# Designing a minibinder for a SpoOB alpha-helical domain

The target was a SpoOB alpha-helical domain-containing protein from Desulfitobacterium.

Target sequence: MPDKSSLERTLLAEQLDHYRLQRHDFLNHWQVIMGYLQLGKADRALLYMQEGVKGLEVEQQIGQIPQDIVVASLLGLVIALRKEGLWVDVQLESSLKKEEFWQGFWQKEYGEALFGYTKECLAAILKSHRGLEDPVIEIDLCSTESFGCRIALFDDERVIWEQSLCL

Starting binder: SKFAAEIRRKIAEAADSVQELIKVLEEIIKRAMEVEKMEPSEESEAMYAEIEELVNEAVEAIINAHEKEERKRIGKKLGLPNN

A model of the two together, with the target as the first chain:
């Protein structure tokens, strides 16, 4: 019996579920773009695609992090927020893309802390975002002295809710 | 056409990068906007049909590149070769 941690098994199961759902949504986006072009509305196809590109850039930036548990936890959060119709932006310091940062930093306990944090943030955001006019989630990842993560819910320029994790 | 040949070259050069392929698709769609401003004619209709063909080619490449990236991500977690 493989001796994977409970966290690793949970994250793997979530990733497989998200992959299946994400692939279906991904294909639908391209059908919308083609529909606009067939109607002779290339300007709307461009706008729709440019909004979708922001989402793809977020997922691909997170995927460049060379620590699998961090990637899985953050992607799970992003996908869950987008399924609720929330816009997500990510700011990722370039040092976090380098293996040398994670090899010198990562401790076994940090995975549970990060996963728990993402689940707490998701639950809080889902309770707080209703009734907002223009909700946006910002996820800021930094490496000033250690790994830091700030997740915030904005309505326009006003902070509705935020929470930080410092490992 | 010359435009189509250039686009196909860019698609081939970007074949494993979703981000680079999306930039190519954006270029194709901006070209469609230019053709839409032309007076309707057999020429403009042929240009638009070529553009639709190029969009389909870029989208197929994007889907393939996306699946390759996902297989690599999942394979890395399972200890499988990246292909």
């Amino acid at each position: 019996m493989p001796d994977k941690s409970s966290l690793e098994r949970t994250l793997l199961a979530e990733q497989l579920d998200h992959y299946r759902l994400q692939r279906h949504d991904f294909l639908n986006h391209w059908q919308v773009i083609m529909g606009y072009l067939q109607l002779g509305k290339a300007d709307r196809a461009l706008l729709y695609m440019q909004e979708g590109v922001k989402g793809l850039e977020v997922e691909q930036q997170i995927g460049q992090i060379p620590q699998d548990i961090v990637v899985a936890s953050l992607l799970g959060l992003v996908i869950a927020l987008r399924k609720e119709g929330l816009w997500v932006d990510v700011q990722l310091e370039s040092s976090l893309k380098k293996e040398e940062f994670w090899q010198g930093f990562w401790q076994k306990e940090y995975g549970e802390a990060l996963f728990g944090y993402t689940k707490e943030c998701l639950a809080a955001i889902l309770k707080s975002h209703r009734g907002l006019e223009d909700p946006v989630i910002e996820i800021d990842l930094c490496s000033t002295e250690s790994f830091g993560c700030r997740i915030a819910l904005f309505d326009d320029e006003r902070v509705i809710w935020e929470q930080s994790l410092c490992l | 056409s010359k435009f189509a040949a250039e686009i196909r070259r860019k698609i081939a050069e970007a074949a494993d990068s979703v981000q680079e392929l999306i930039k190519v698709l954006e270029e194709i769609i901006k070209r469609a906007m230019e053709v839409e401003k032309m007076e309707p004619s057999e020429e403009s209709e042929a240009m638009y049909a070529e553009i639709e063909e190029l969009v389909n080619e870029a989208v197929e490449a994007i889907i393939n590149a996306h699946e390759k990236e996902e297989r690599k991500r999942i394979g890395k977690k399972l200890g499988l070769p990246n292909n």

All structures and binding effects described here are computed predictions that only experiments could confirm.

## The binder's second and third helices

The first variant made the edit H66->L in binder helix 3. The starting design, which served as the first template, had no reliable placement on the target, so the partners of H66 were unknown. The variant ranked worse. It too lacked a dependable pose, leaving the cost of replacing this polar ring unexplained.

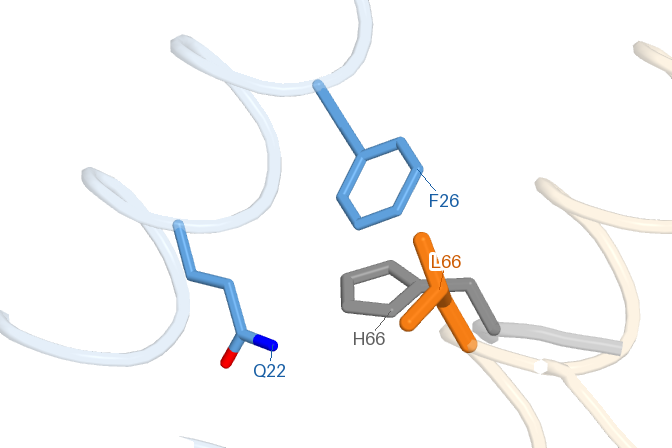
Binder edit H66->L is shown near target Q22 and F26, with the old side chain gray, the new one orange and target residues blue. In every panel, a dashed line is a polar contact in that particular model; the discussion ignores those that don't recur across predictions.

Next, N56->D and E69->K altered two helix 3 residues whose contacts were likewise unknown. Together they ranked worse than the template. One edit added a negative charge and the other reversed one, but their effects could not be separated.

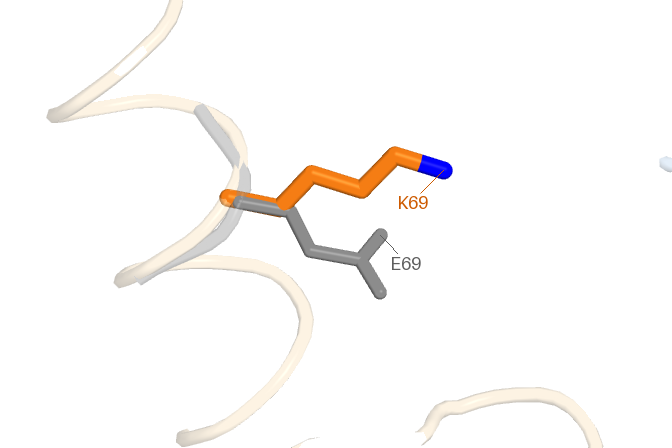
Binder edit E69->K is shown with the old binder overlaid on the new pose and no target residue near enough to draw.

In helix 2, I29->E exchanged a branched hydrophobic side chain for an acid. The result was a worse ranking, with the placement still uncertain. The position may prefer a nonpolar residue.

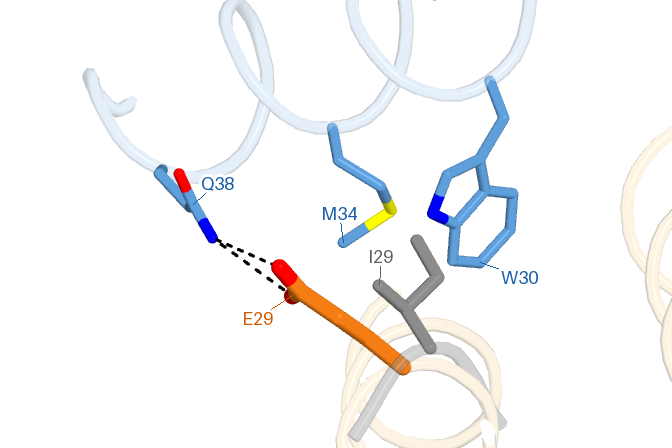
Binder edit I29->E appears near target W30, M34 and Q38, with the old binder overlaid on the new pose.

The edits E36->F in helix 2 and E70->L in helix 3 replaced two acids with hydrophobic residues. This variant ranked worse. The added nonpolar surface did not settle the binder on the target.

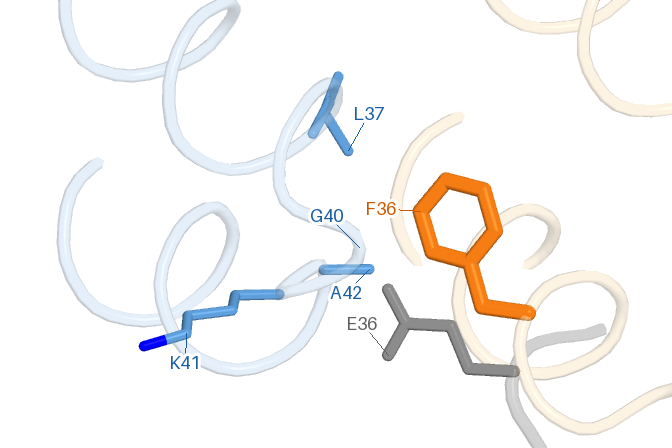
Binder edit E36->F is shown beside target L37, G40, K41 and A42.

Another pair, E36->L and Y48->L, put leucine in place of a helix 2 acid and a helix 3 aromatic residue. It also ranked worse, and no trustworthy structure showed why.

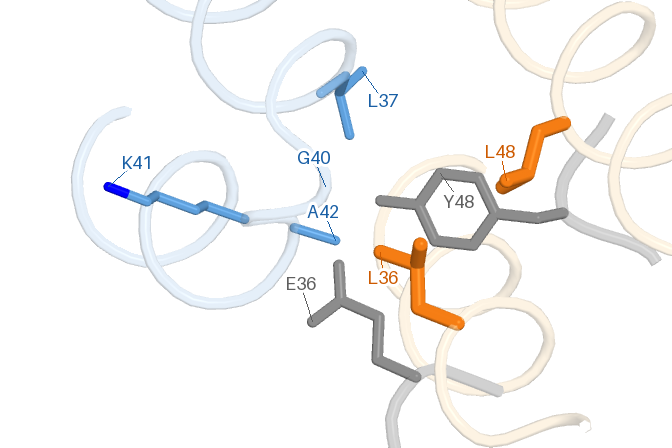
Binder edits E36->L and Y48->L appear with target L37, G40, K41 and A42.

The edit I63->L changed only the branching of a helix 3 side chain. The ranking was essentially unchanged, so the template stayed. This model did place L63 against target F26, L27 and W30, a hydrophobic patch that probably accepts either isomer.

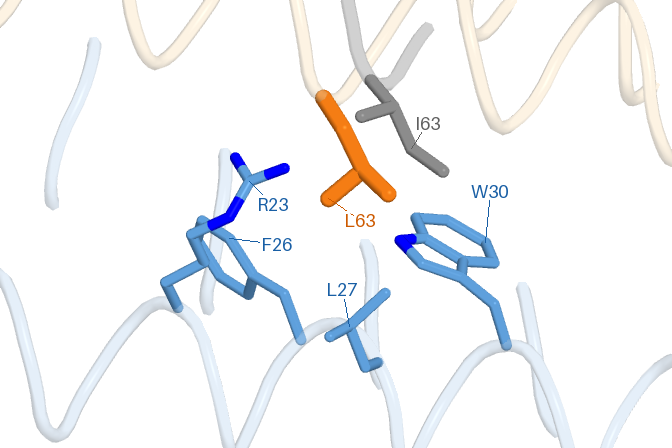
Binder edit I63->L is shown with target R23, F26, L27 and W30.

With L25->Y and L78->V, one leucine in helix 2 grew larger and another in helix 3 smaller. The variant ranked about level with the template and was not kept. Its pose was unresolved, and the edits could have been neutral or offsetting.

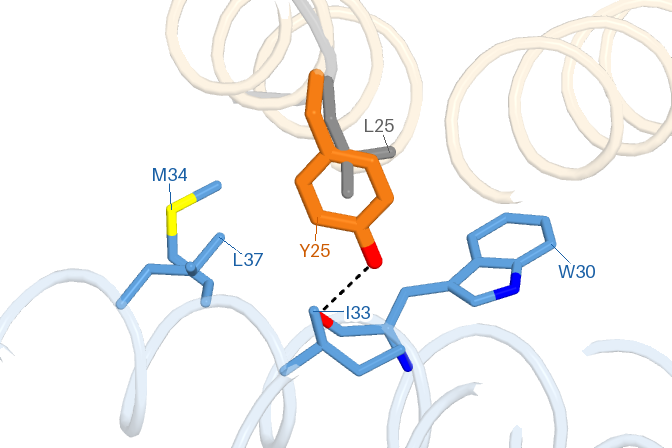
Binder edit L25->Y appears near target W30, I33, M34 and L37, with the old binder overlaid on the new pose.

Within helix 2, E26->Q removed a charge while M33->H introduced a polar ring. The combination ranked worse. Again there were no reliable contacts to interpret.

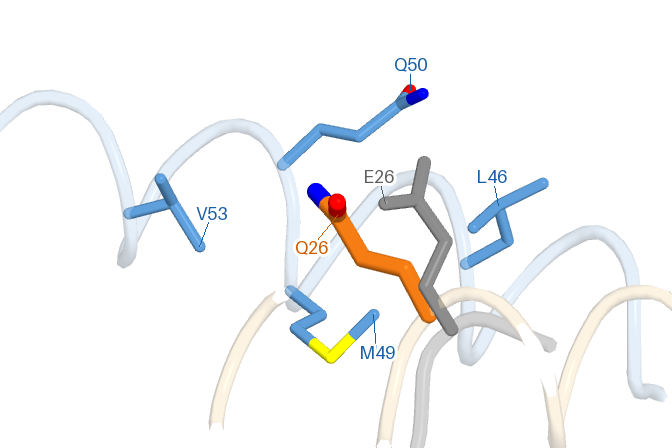
Binder edit E26->Q is shown with target L46, M49, Q50 and V53.

## The two ends of helix 3 and the tail

The edits E52->L and I74->W replaced an acid early in helix 3 and a branched residue late in it, neither with known partners. This variant ranked far better and became the template. The binder now had a defined pose, with L52 against target L37 and W74 against target Q15, V71 and A72. Leucine plausibly suited a nonpolar neighbor better than glutamate had, while the broad indole could cover more surface than isoleucine. The gain belonged to the pair, since neither edit was tried alone.

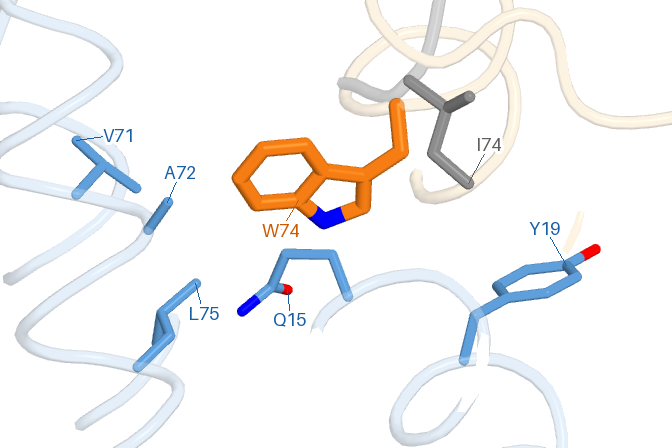
Binder edit I74->W is shown with target Q15, Y19, V71, A72 and L75.

At the binder's C terminus, N83->W replaced a loop residue that made no lasting contact with the target. The ranking hardly moved, and the edit was dropped. W83 did reach target L16 and Y19, but the cost of ordering a flexible tail may have canceled any benefit.

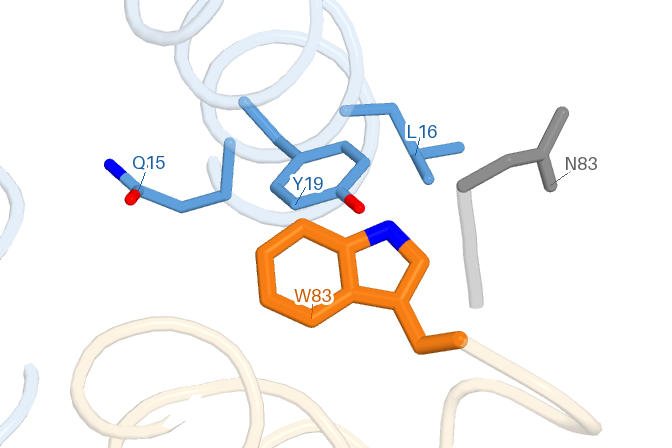
Binder edit N83->W appears near target Q15, L16 and Y19, with the old binder overlaid on the new pose.

The next variant combined Y48->F and H66->N. Binder Y48 had rested against target L37 and hydrogen-bonded to its backbone, while H66 had touched target F26. The pair ranked far worse, and the binder could no longer be placed reliably. Phenylalanine lacks the tyrosine hydroxyl and asparagine lacks the histidine ring, but without a pose the decline could not be traced to either loss.

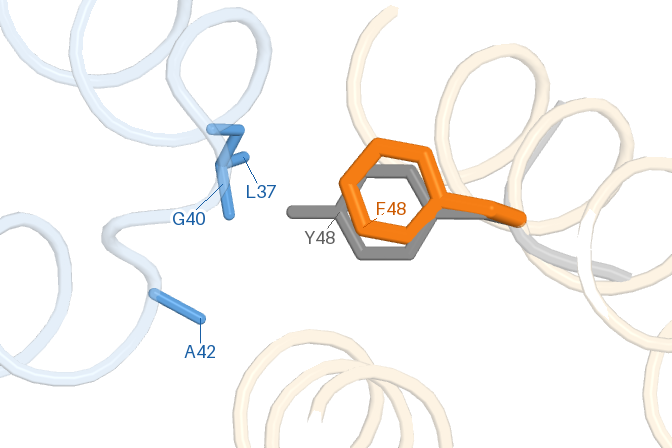
Binder edit Y48->F appears near target L37, G40 and A42, with the variant overlaid on the earlier design's pose.

## The target surfaces around W30 and Q60

The edits Q19->M and V59->M introduced a methionine into each of helices 2 and 3. Binder Q19 had only grazed target Q60, and V59 had lain against target W30. The variant ranked better, and both edits were carried forward.

M19 extended across target L56, E57 and Q60, while M59 kept the contact with W30. Elsewhere, binder N56 came against target W30 and M34, and binder E67 against target Y19, although binder K77 lost its packing with target D68. Methionine's flexible, nonpolar chain probably conformed well to these surfaces, including the aliphatic portions of polar side chains. The share owed to each edit remained unknown.

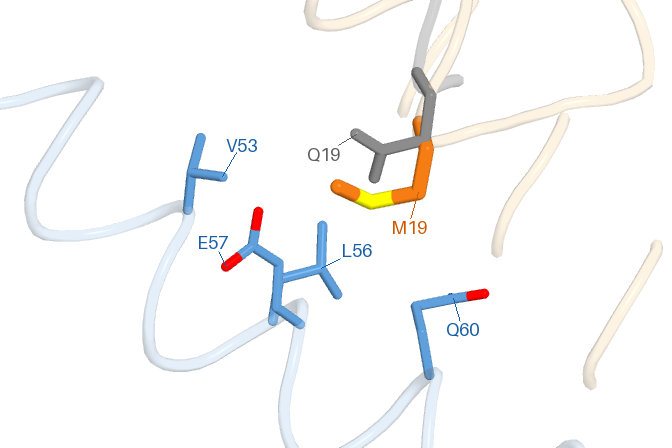
Binder edit Q19->M is shown with target V53, L56, E57 and Q60.

## The contact face of helix 3

In the pair R71->A and W74->Y, both side chains became smaller. Binder R71 had just brushed target Y19, whereas W74 had covered target Q15, D68, V71 and A72. This variant ranked worse than the template.

A71 made no persistent contact. Y74 lay against target Q15, L16 and Y19 and hydrogen-bonded to the Q15 backbone, leaving V71 and A72 behind. Binder K77 regained packing with target D68, but binder R73 lost its salt bridge to D68, its contact with V71 and its hydrogen bond to the I65 backbone. Tryptophan may have supported this network better than tyrosine, though the loss of R71 could also have contributed.

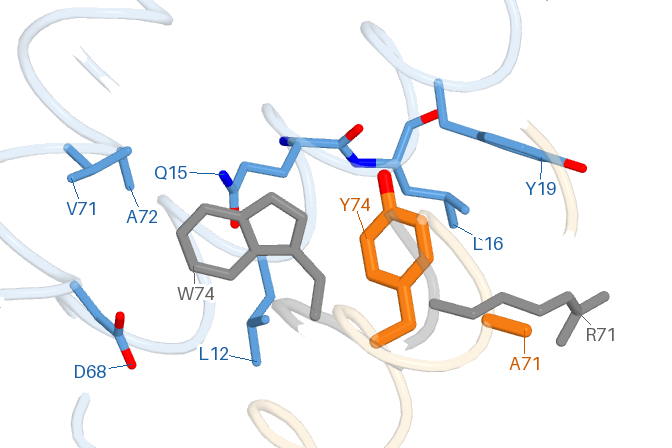
Binder edits W74->Y and R71->A appear with target L12, Q15, L16, Y19, D68, V71 and A72.

The single edit Y48->M revisited the tyrosine that touched target L37 and bonded to its backbone. Variant and template ranked about the same, and tyrosine was retained. M48 made only glancing contact with L37, while binder L52 gained a contact with target Q38. The hydrogen bond therefore seemed dispensable in this template, which argued against blaming the earlier Y48->F and H66->N result on the missing hydroxyl alone.

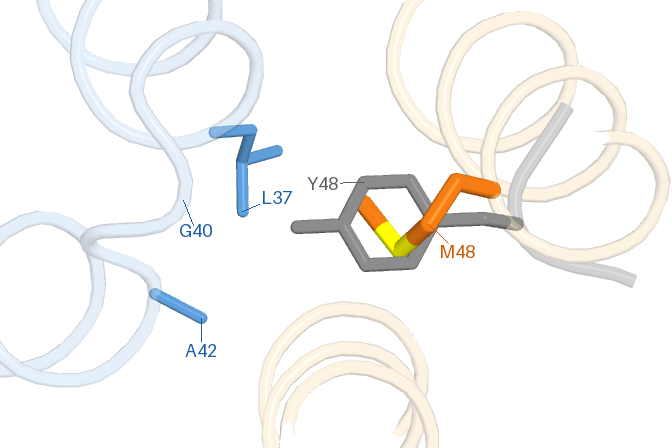
Binder edit Y48->M is shown beside target L37, G40 and A42.

H66->N was then paired with R73->D. Binder H66 had contacted target F26. R73 had formed a salt bridge with target D68, touched V71 and hydrogen-bonded to the backbones of G63 and I65. A worse ranking followed.

N66 still met target F26 and also reached Q22, but D73 had no stable partner. Binder W74 lost contact with target D68, and binder K77 traded its salt bridge to that residue for simple packing. Charge reversal was a likely contributor, because a short acid would repel D68 and could not donate arginine's hydrogen bonds. However, every variant that replaced H66 ranked worse, so that edit may have mattered too.

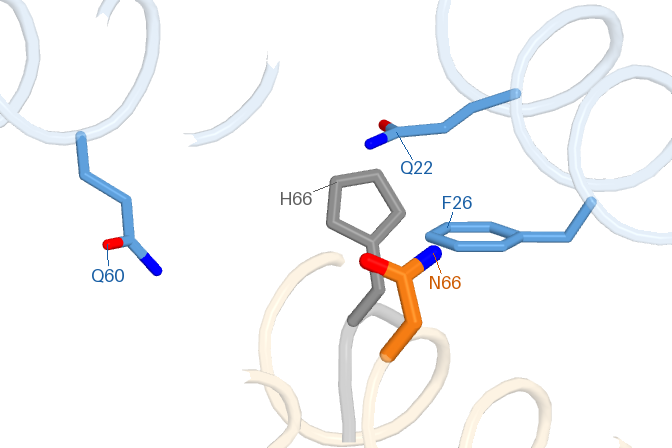
Binder edit H66->N is shown with target Q22, F26 and Q60.

The edit E70->F replaced an acid that had leaned against target Y19. It ranked better and entered the template. F70 kept that contact and added target Q15 and L16, although binder E67 lost a salt bridge with target R23. An aromatic ring probably matched the leucine and tyrosine surface well enough to outweigh this loss. The earlier E70->L had come with a second edit on an unsettled template, so it did not show whether an aliphatic residue could serve as well.

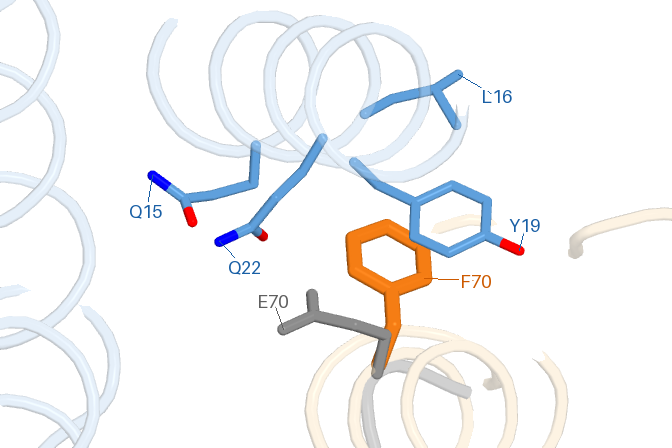
Binder edit E70->F is shown with target Q15, L16, Y19 and Q22.

## The interface as a whole

The best design carried Q19->M, E52->L, V59->M, E70->F and I74->W. It ranked far better than the start, and its interface was predicted with confidence.

Final binder: SKFAAEIRRKIAEAADSVMELIKVLEEIIKRAMEVEKMEPSEESEAMYAEILELVNEAMEAIINAHEKEFRKRWGKKLGLPNN

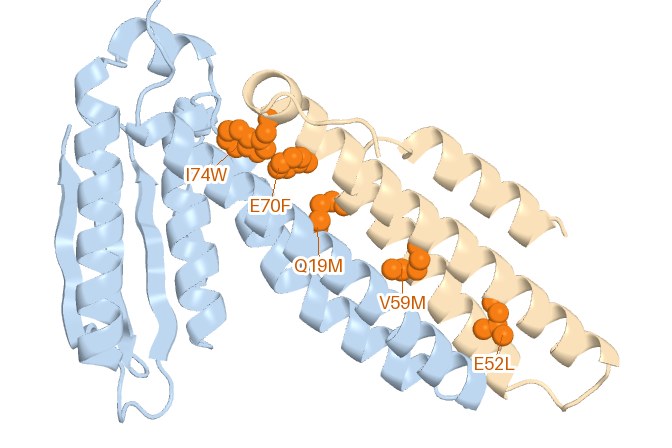
The final complex is shown with the target pale blue, the binder pale orange and side chains that differ from the start as orange spheres.

The predictions favored a largely hydrophobic face spanning two binder helices. Late in helix 3, they favored aromatic residues: F70 against target Q15, L16 and Y19, and W74 against target L12, Q15, V71 and A72. Elsewhere they favored leucine or methionine, with L52 at target M34 and L37, M59 at target W30, and M19 at target L56, E57 and Q60. Of these five, only F70 was tested alone. In the final model, binder I63 also met target F26, L27 and W30, while binder I29 met target A42, A45 and L46, consistent with nonpolar side chains at both positions.

Around this face, the predictions favored keeping basic R73 and K77 near target D68, and H66 beside target Q22 and F26. They disfavored an acid at binder position 29, leucine at 66 and, within paired edits, an acid at 73 or a smaller ring at 74. Methionine at 48, leucine at 63 and tryptophan at 83 were tolerated but brought no clear gain in predicted binding.